The target is UPF0178 protein A2622_09365 from Bdellovibrionales.

Target sequence: MIQIYIDADACPVKEETYKVAARYQIKTYVVANQYQKVPLDSLVEMKVVSNDFDATDDWIVSQVTNRDIVITTDILLAERCVNKQARVISPKGTEFTEDNIGSAVSNRELMQNLRYTGDVRGGPAAMDKKARSQFLGKLDQVIQSLKKK

Starting nanobody, numbered sequentially: QVQLVESGGGSVQAGGSLRLSCAASGSLYSLRGMAWFRQAPGKGREGVAVISKSPTYNDAVKGRFTISQDNAKNTLYLQMNSLKPEDTAMYYCAALSYKGKRGRKLDESSYDYWGQGTQVTVSS

In silico complex, binder last:
């Protein structure tokens, strides 16, 4: 059974994810250290974790299997999930894989993940229609791939 | 090695605002979080705000202070609004490497690197 885990501390594609997951009837966990409003939908669950460092990451990694999908901008979380053979998609619609994750970890910069979170005054630029479409297409493709196994 | 240099402290009357800056230099790719701490005379150092994937605030400052960053300048900020006399303290910038200790975000023992501090004084 496929499940989706959203690293929601700063995810700009939560609504897009809910739409695709609802079409496929896939359970989605929205994981953060602070409560966030989620759709009134039995397939969407808000998971609040502690304020400890890595609490979100640790919980997601403890839950994921090789049939699951993780949505995150966090390269270190992505590495841990890829090591468990979960499918990991960025909000930009790219997939982290065993082949590319080592380079991504080596090239990260200070607070790089915050550029995707909107916690800077002024925030990240709103995702345009093309970026949202790319994410939707990639998530759909990954779900179809997992369903054929 | 990471070096942290704070600035922007000063004196202000209650209700006023200040913006603190922390210039970071060195091996910054190794950091996964930065924070502001403060220490009032005769008290321990307490966490004020932390930024990693998202911001976390001490309840005493929530709604009044905002932590942010400028990646192009490698600078962390603390915007301090509606200042109160009890905000008077030495303010420190702190940083955590991605291989550092695991712990609570607002606990000083979680942080590897520290600046020298900048004084904030809020008068009645």
């Amino acid at each position: 059974m496929i499940q989706i885990y959203i690293d929601a501390d700063a995810c700009p594609v939560k609504e897009e994810t809910y739409k695709v997951a609802a079409r496929y009837q896939i359970k989605t966990y929205v994981v953060a250290n602070q409560y966030q409003k989620v759709p009134l939908d039995s397939l969407v669950e808000m998971k609040v974790v502690s304020n400890d460092f890595d609490a979100t990451d640790d919980w997601i990694v403890s839950q994921v299997t090789n049939r699951d999908i993780v949505i995150t901008t966090d390269i270190l979380l992505a590495e841990r999930c890829v090591n468990k053979q979960a499918r990991v998609i960025s909000p930009k619609g790219t997939e982290f894989t065993e082949d590319n994750i080592g380079s991504a970890v080596s090239n990260r910069e200070l607070m790089q993940n915050l550029r995707y979170t909107g916690d800077v005054r002024g925030g990240p630029a709103a995702m345009d229609k093309k970026a949202r479409s790319q994410f939707l297409g990639k998530l759909d493709q990954v779900i179809q791939s997992l369903k054929k196994k | 090695q990471v070096q942290l240099v704070e600035s922007g402290g000063g004196s202000v009357q209650a209700g006023g605002s200040l913006r603190l800056s922390c210039a970071a230099s060195g091996s910054l790719y190794s950091l996964r979080g930065m924070a502001w701490f403060r220490q009032a005379p005769g008290k321990g150092r307490e966490g004020v705000a932390v930024i990693s994937k998202s911001p976390t605030y001490n309840d005493a400052v929530k709604g009044r202070f905002t932590i942010s960053q400028d990646n192009a300048k490698n600078t962390l900020y603390l915007q301090m609004n509606s200042l109160k006399p009890e905000d008077t303290a030495m303010y420190y910038c702190a940083a955590l490497s991605y291989k550092g200790k695991r712990g609570r975000k607002l606990d000083e023992s979680s942080y590897d690197y520290w600046g020298q501090g900048t004084q904030v004084t809020v008068s009645s």

All structures and binding effects here are computed, so however plausible, they remain unmeasured predictions.

## Design 1

L31->D + R102->K + G103->A + Y111->W alters CDR1 and CDR3 of the starting nanobody, which has no reliable pose to read contacts from. Predicted binding is reduced. The variant cannot be placed reliably either, leaving the drop unexplained.

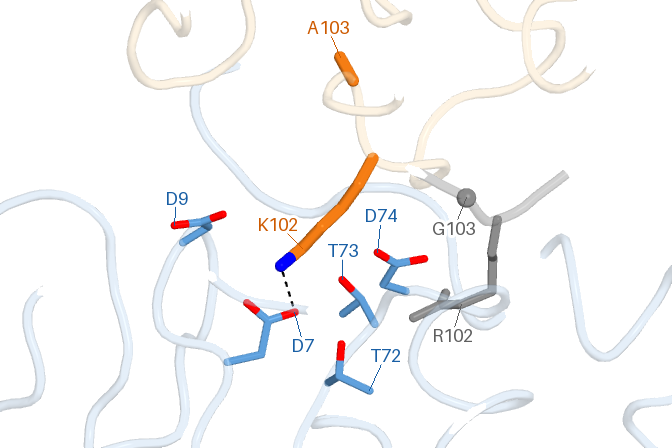
R102->K + G103->A near target D7, D9 and D74 (blue), with the old binder overlaid on the new pose, old side chains gray and new ones orange. Throughout, dashed lines are the polar contacts of just the one model drawn; the text counts only contacts that most of the models share.

## Design 2

L28->I + P55->T + L96->I + R104->N changes all three CDRs of that same unplaced nanobody. The modelled interaction gets stronger, and this becomes the template.

A pose now emerges, with binder I96 against target F53. Binder T55 grazes target Q34, binder N104 grazes target N51 to F53, and binder I28 makes no lasting contact. Branched isoleucine may fit the aromatic ring well, but the four replacements share the credit.

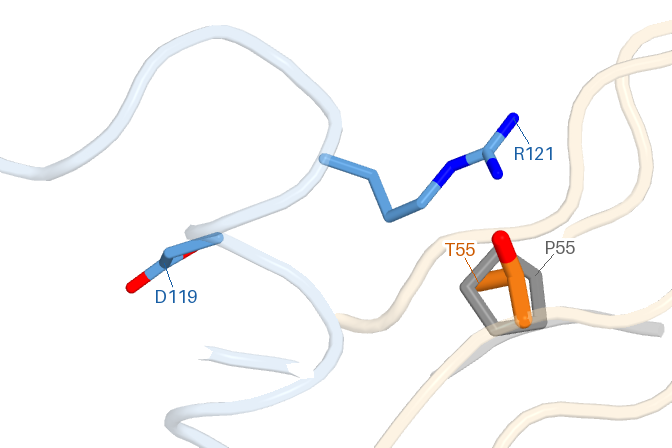
P55->T beside target D119 and R121.

## Design 3

In Y29->M + K53->N + S110->L, the outgoing Y29 rests on target M111 and S110 on target F53. Binder K53, in CDR2, forms salt bridges with target D7, D57 and D74.

Predicted affinity is lower, and the pose becomes uncertain. Neutral asparagine cannot offset three clustered carboxylates, which makes it the likeliest cause.

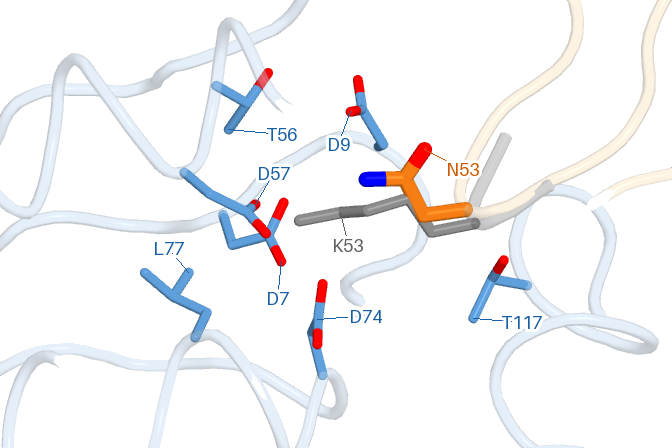
K53->N with target D7, D57 and D74.

## Design 4

Y29->S removes the CDR1 ring lying against target M111. Predicted binding is essentially unchanged, so the template keeps tyrosine. Serine only brushes target L110, suggesting that the ring contributes little in this pose.

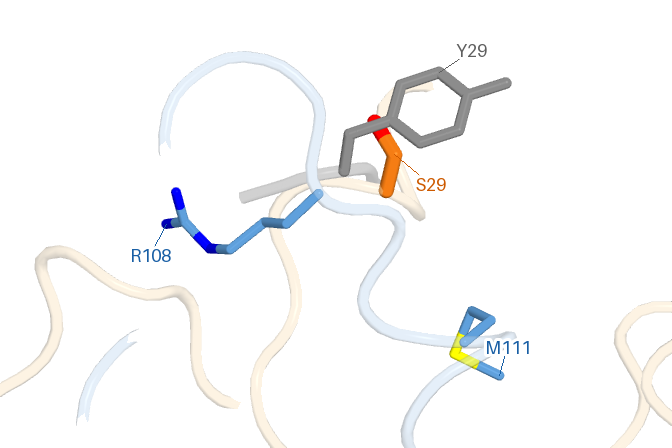
Y29->S near target R108 and M111.

## Design 5

Y29->W + Y57->T + G103->Y enlarges the residue on target M111, shrinks a CDR2 tyrosine with no steady contact, and replaces a CDR3 glycine whose backbone hydrogen-bonds to that of target F53.

Computed binding goes down sharply, with no dependable pose. Either new ring could crowd the interface.

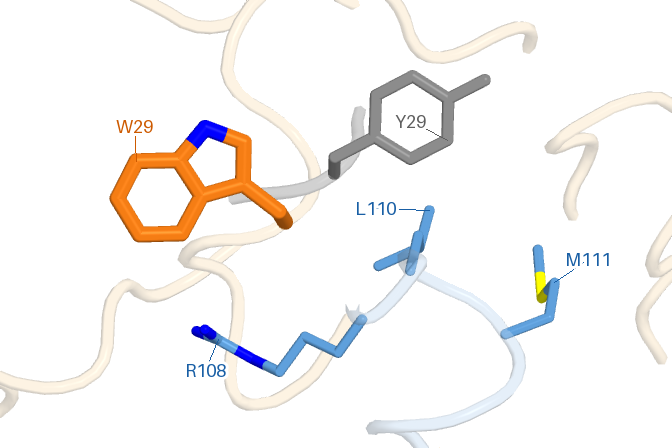
Y29->W with target R108, L110 and M111.

## Design 6

I51->F + S54->K + T56->L + Y57->F reworks CDR2. Binder I51 contacts target T117, S54 sits against target D9, T56 skims target N33 and N51, and Y57 has no regular partner.

This is expected to be a much weaker binder, and its placement is uncertain. Lysine near an aspartate looks attractive, but three larger side chains may overfill the region around binder K53.

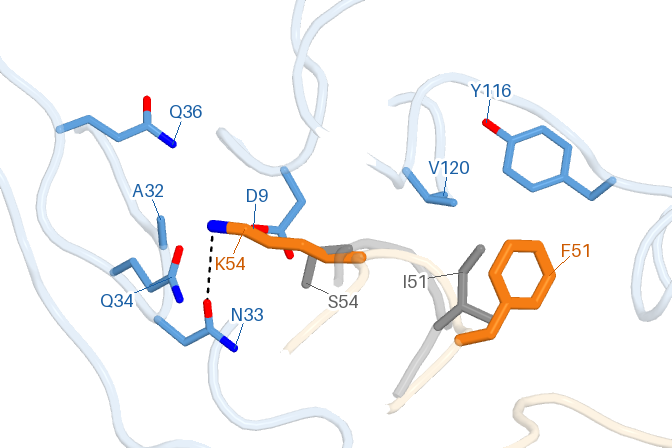
S54->K + I51->F with target D9, N33 and Y116.

## Design 7

R32->D + N104->D + K105->D introduces three carboxylates. Binder R32 pairs with target D54. Binder N104 and K105 run along target N51 to F53, with K105 making a backbone hydrogen bond to target N51.

Predicted affinity is far lower, and no clear pose survives. Repulsion from target D52 and D54, together with the lost salt bridge, is a reasonable explanation.

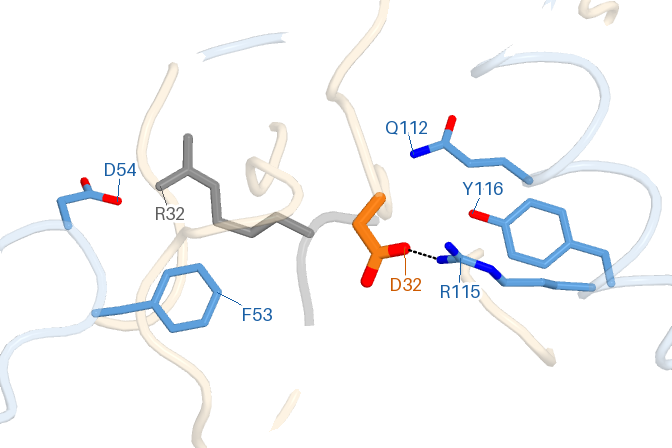
R32->D near target F53 and D54.

## Design 8

Y111->L replaces a CDR3 ring that presses on target F53. The modelled interaction gets much weaker, and the pose is no longer reliable. Since this replacement stands alone, hydrophobicity by itself seems insufficient here. Tyrosine's broad face may both cover the target ring and support the loop.

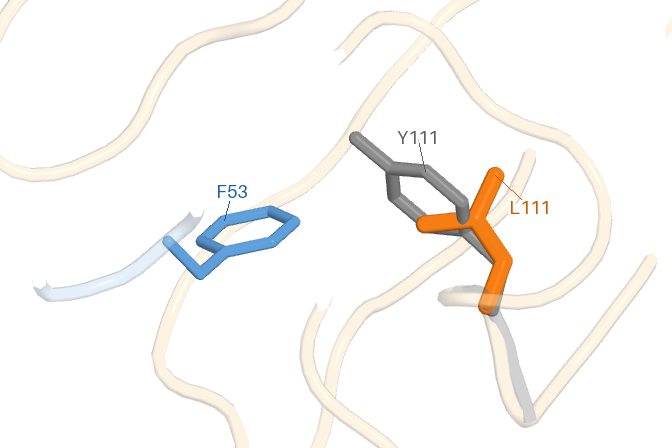
Y111->L with target F53, the variant overlaid on the earlier pose.

## Design 9

S52->A removes a CDR2 hydroxyl at a position with a backbone-mediated hydrogen bond to target T117. Computed binding stays about level, and serine is retained. Alanine makes only glancing contacts with target F53, N113, L114 and T117, so the hydrogen bond appears dispensable.

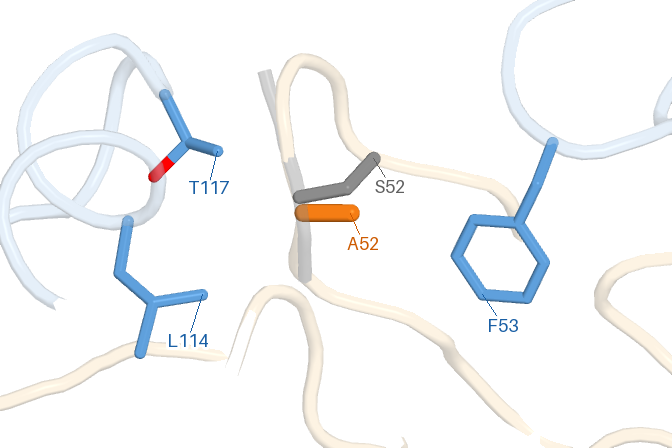
S52->A among target F53, L114 and T117.

## Design 10

Y57->D + Y98->V + K105->Y changes an unengaged tyrosine, a CDR3 ring on target L76 and L110, and the lysine along target N51 to F53.

Predicted binding is greatly reduced, without a trustworthy pose. Valine may be too short for the leucines, and the shift toward negative charge probably suits this acidic site poorly.

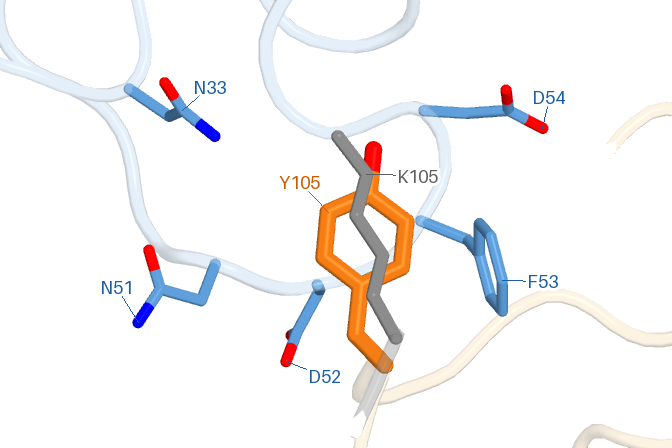
K105->Y beside target N51, D52 and F53.

## Design 11

With Y29->K + T55->R + R102->Y + Y111->K, the binder gives up rings on target M111 and F53 and a faint contact with target Q34. It also loses R102, which pairs with target D54 and D58 but lies near the like-charged target R80.

The result is expected to be a far weaker binder, with no settled pose. Losing binder Y111 could be enough, as design 8 suggests, and extra positive charge does not compensate.

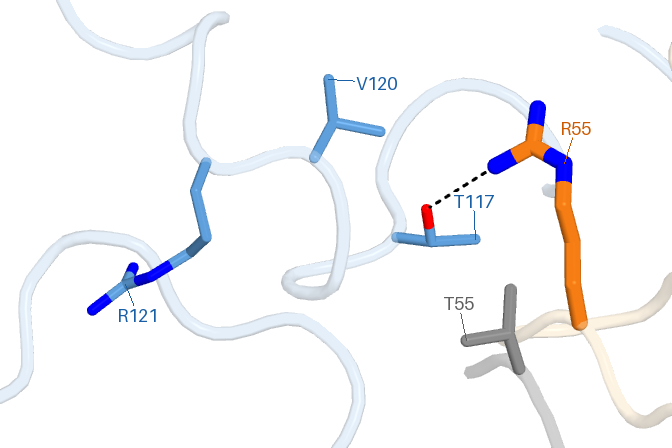
T55->R near target T117, V120 and R121.

## Design 12

S52->H + Y98->F + R102->G replaces the serine bonded to target T117, the tyrosine on target L76 and L110, and the arginine near target D54, D58 and R80. Predicted binding is improved, and this is the new template.

The pose shifts. Binder H52 now leans on target F53, F98 stays on target L76, and G102 just reaches target F53. Added ring packing and relief from target R80 may outweigh the lost salt bridges, though no replacement is isolated.

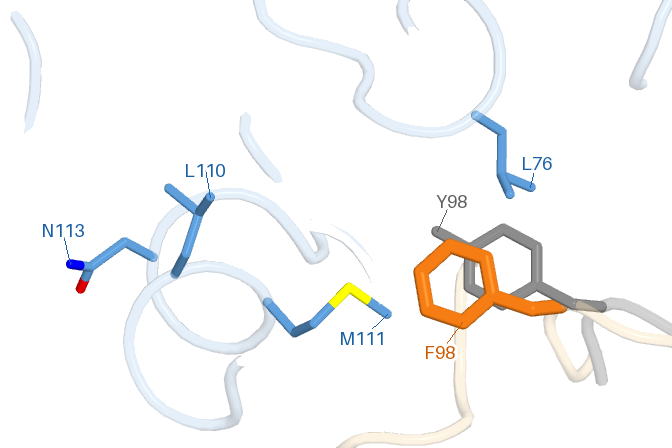
Y98->F with target L76 and L110.

## Design 13

I96->F enlarges a CDR3 side chain already touching target F53. Computed binding goes down steeply, and the model cannot place the binder with confidence. With binder H52, S110 and Y111 also around that ring, there is probably no room for another aromatic.

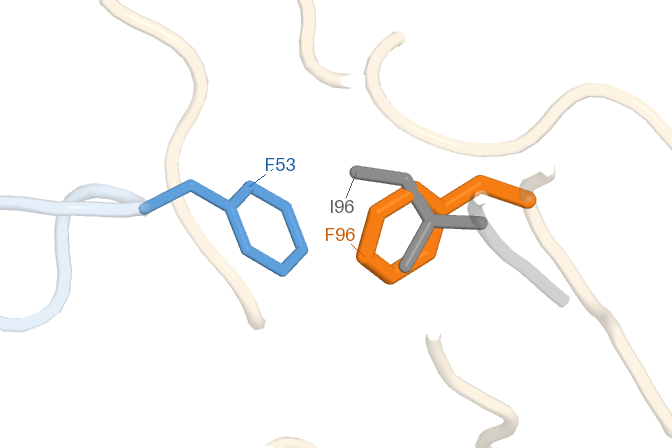
I96->F next to target F53.

## Design 14

T56->N + G103->M + K105->Y changes a light contact with target N33 and N51, plus the two residues whose backbones pair with target F53 and N51.

Predicted affinity is much lower, and the pose is doubtful. Backbone bonds need no particular side chain, but added bulk may disturb their alignment. Every design replacing binder K105 so far fares badly, always alongside other changes.

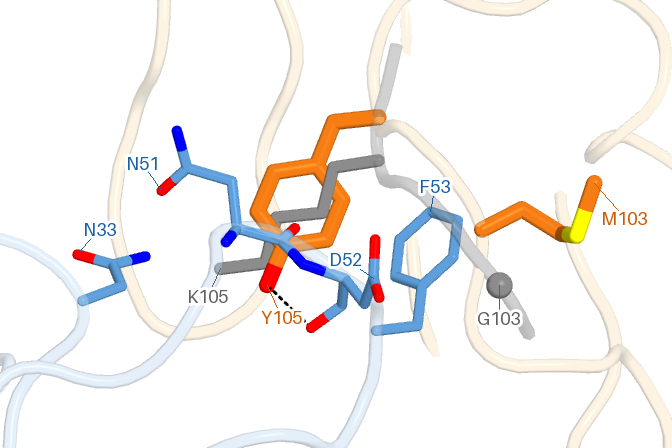
K105->Y + G103->M along target N51, D52 and F53.

## Design 15

K53->H + I96->L + G103->L replaces the lysine in the target's aspartate cluster and two residues that meet target F53, one by side chain and one by backbone. The modelled interaction gets weaker.

Both leucines preserve those contacts, and framework N71 gains one with target R115. Binder H53, however, hydrogen-bonds only to target D74. Shorter and mostly neutral, histidine loses all three salt bridges, which probably explains the decline.

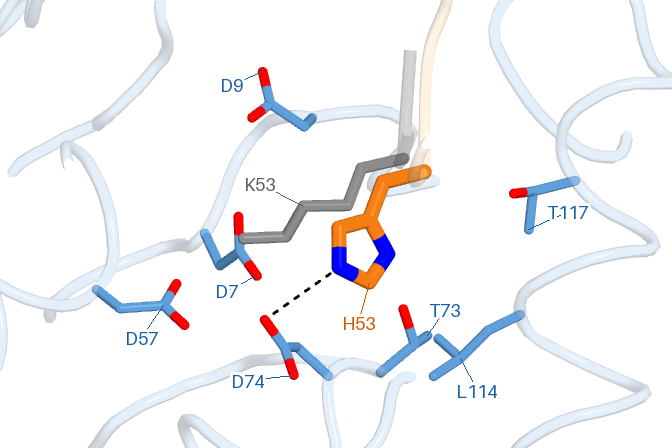
K53->H with target D7, D57 and D74.

## Design 16

Y29->M + K53->T + T56->Y + K101->L again replaces the salt-bridging lysine. The other three residues lightly touch target Q112, N33/N51 and D54, respectively. Predicted binding is reduced.

In a shifted pose, binder M29 meets target E109, while Y56 and L101 remain peripheral. Binder K105 trades packing on target D52 for a hydrogen bond, and N71 reaches target R115. Binder T53 only skims target A10, D74 and T117, again implicating the missing charge.

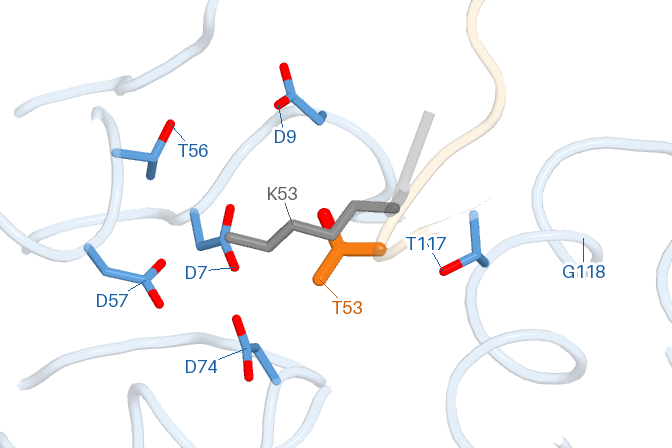
K53->T facing target D7, D57 and D74.

## Design 17

F98->R puts a charge in place of the ring on target L76. Predicted affinity is about the same, and the template stays as it is. The pose moves, leaving arginine loosely against target L76, V105 and L110. The contacts do not explain why losing the ring costs so little.

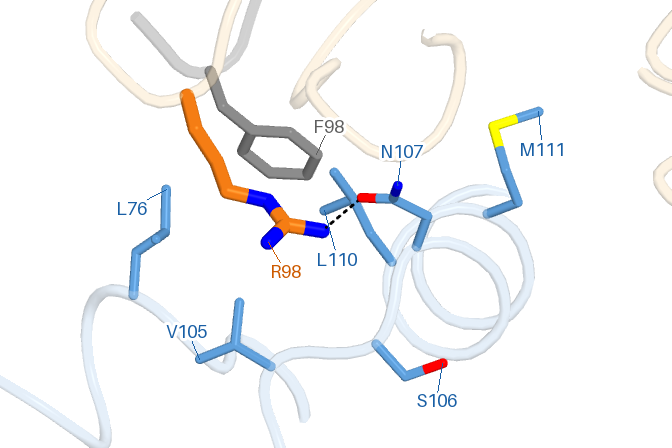
F98->R near target L76, V105 and L110.

## Design 18

L31->P replaces a CDR1 leucine that has no consistent target contact. Computed binding goes up substantially, and the replacement is kept.

The pose shifts and binder P31 settles on target L114. Binder Y29 gains packing on target L110, while S30 hydrogen-bonds to the backbones of target R108 and M111. Proline restricts the backbone, so it may hold CDR1 in a shape that engages its neighbors too.

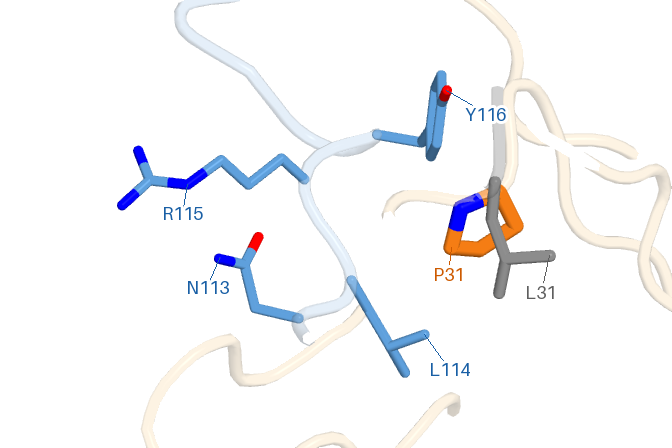
L31->P beside target N113, L114 and R115.

## What the target wants

Design 18 is the best overall, carrying L28->I + L31->P + S52->H + P55->T + L96->I + Y98->F + R102->G + R104->N. Its predicted binding is far stronger than the starting nanobody's, although confidence in the interface is only moderate.

Final sequence: QVQLVESGGGSVQAGGSLRLSCAASGSIYSPRGMAWFRQAPGKGREGVAVIHKSTTYNDAVKGRFTISQDNAKNTLYLQMNSLKPEDTAMYYCAAISFKGKGGNKLDESSYDYWGQGTQVTVSS

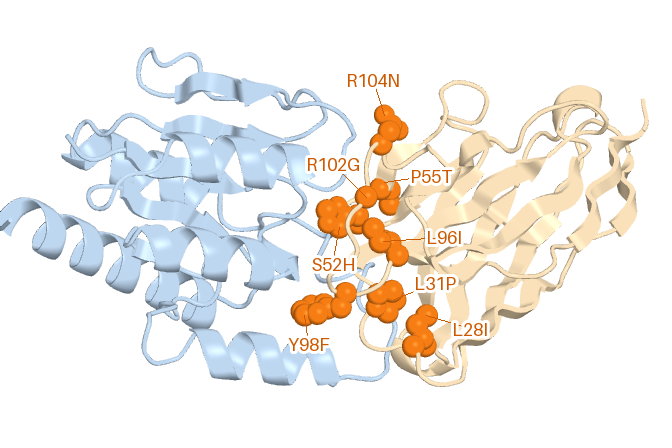
The final complex, target pale blue and binder pale orange, with side chains that differ from the start as orange spheres.

The predictions favor a close fit around target F53, supplied by binder R32, H52, I96, S110 and Y111, with a compact aliphatic at 96 and tyrosine at 111. They also favor positive charges facing specific target carboxylates: binder K53 at D7, D57 and D74, binder R32 at D54, and binder K99 at E109.

Binder G103 to K105 should keep their backbone bonds along target N51 to F53. Proline is favored at binder position 31, on target L114, where M34 and framework Q69 and N74 also make contact. Binder F98 covers target I75, L76 and V105, though positions 98 and 29 each tolerate a very different side chain in earlier poses.

The predictions argue against phenylalanine at binder 96 and leucine at 111. Less directly, since these changes come in combinations, they discourage replacing binder K53 or K105, bringing carboxylates near the target's aspartates, and enlarging several CDR2 residues at once.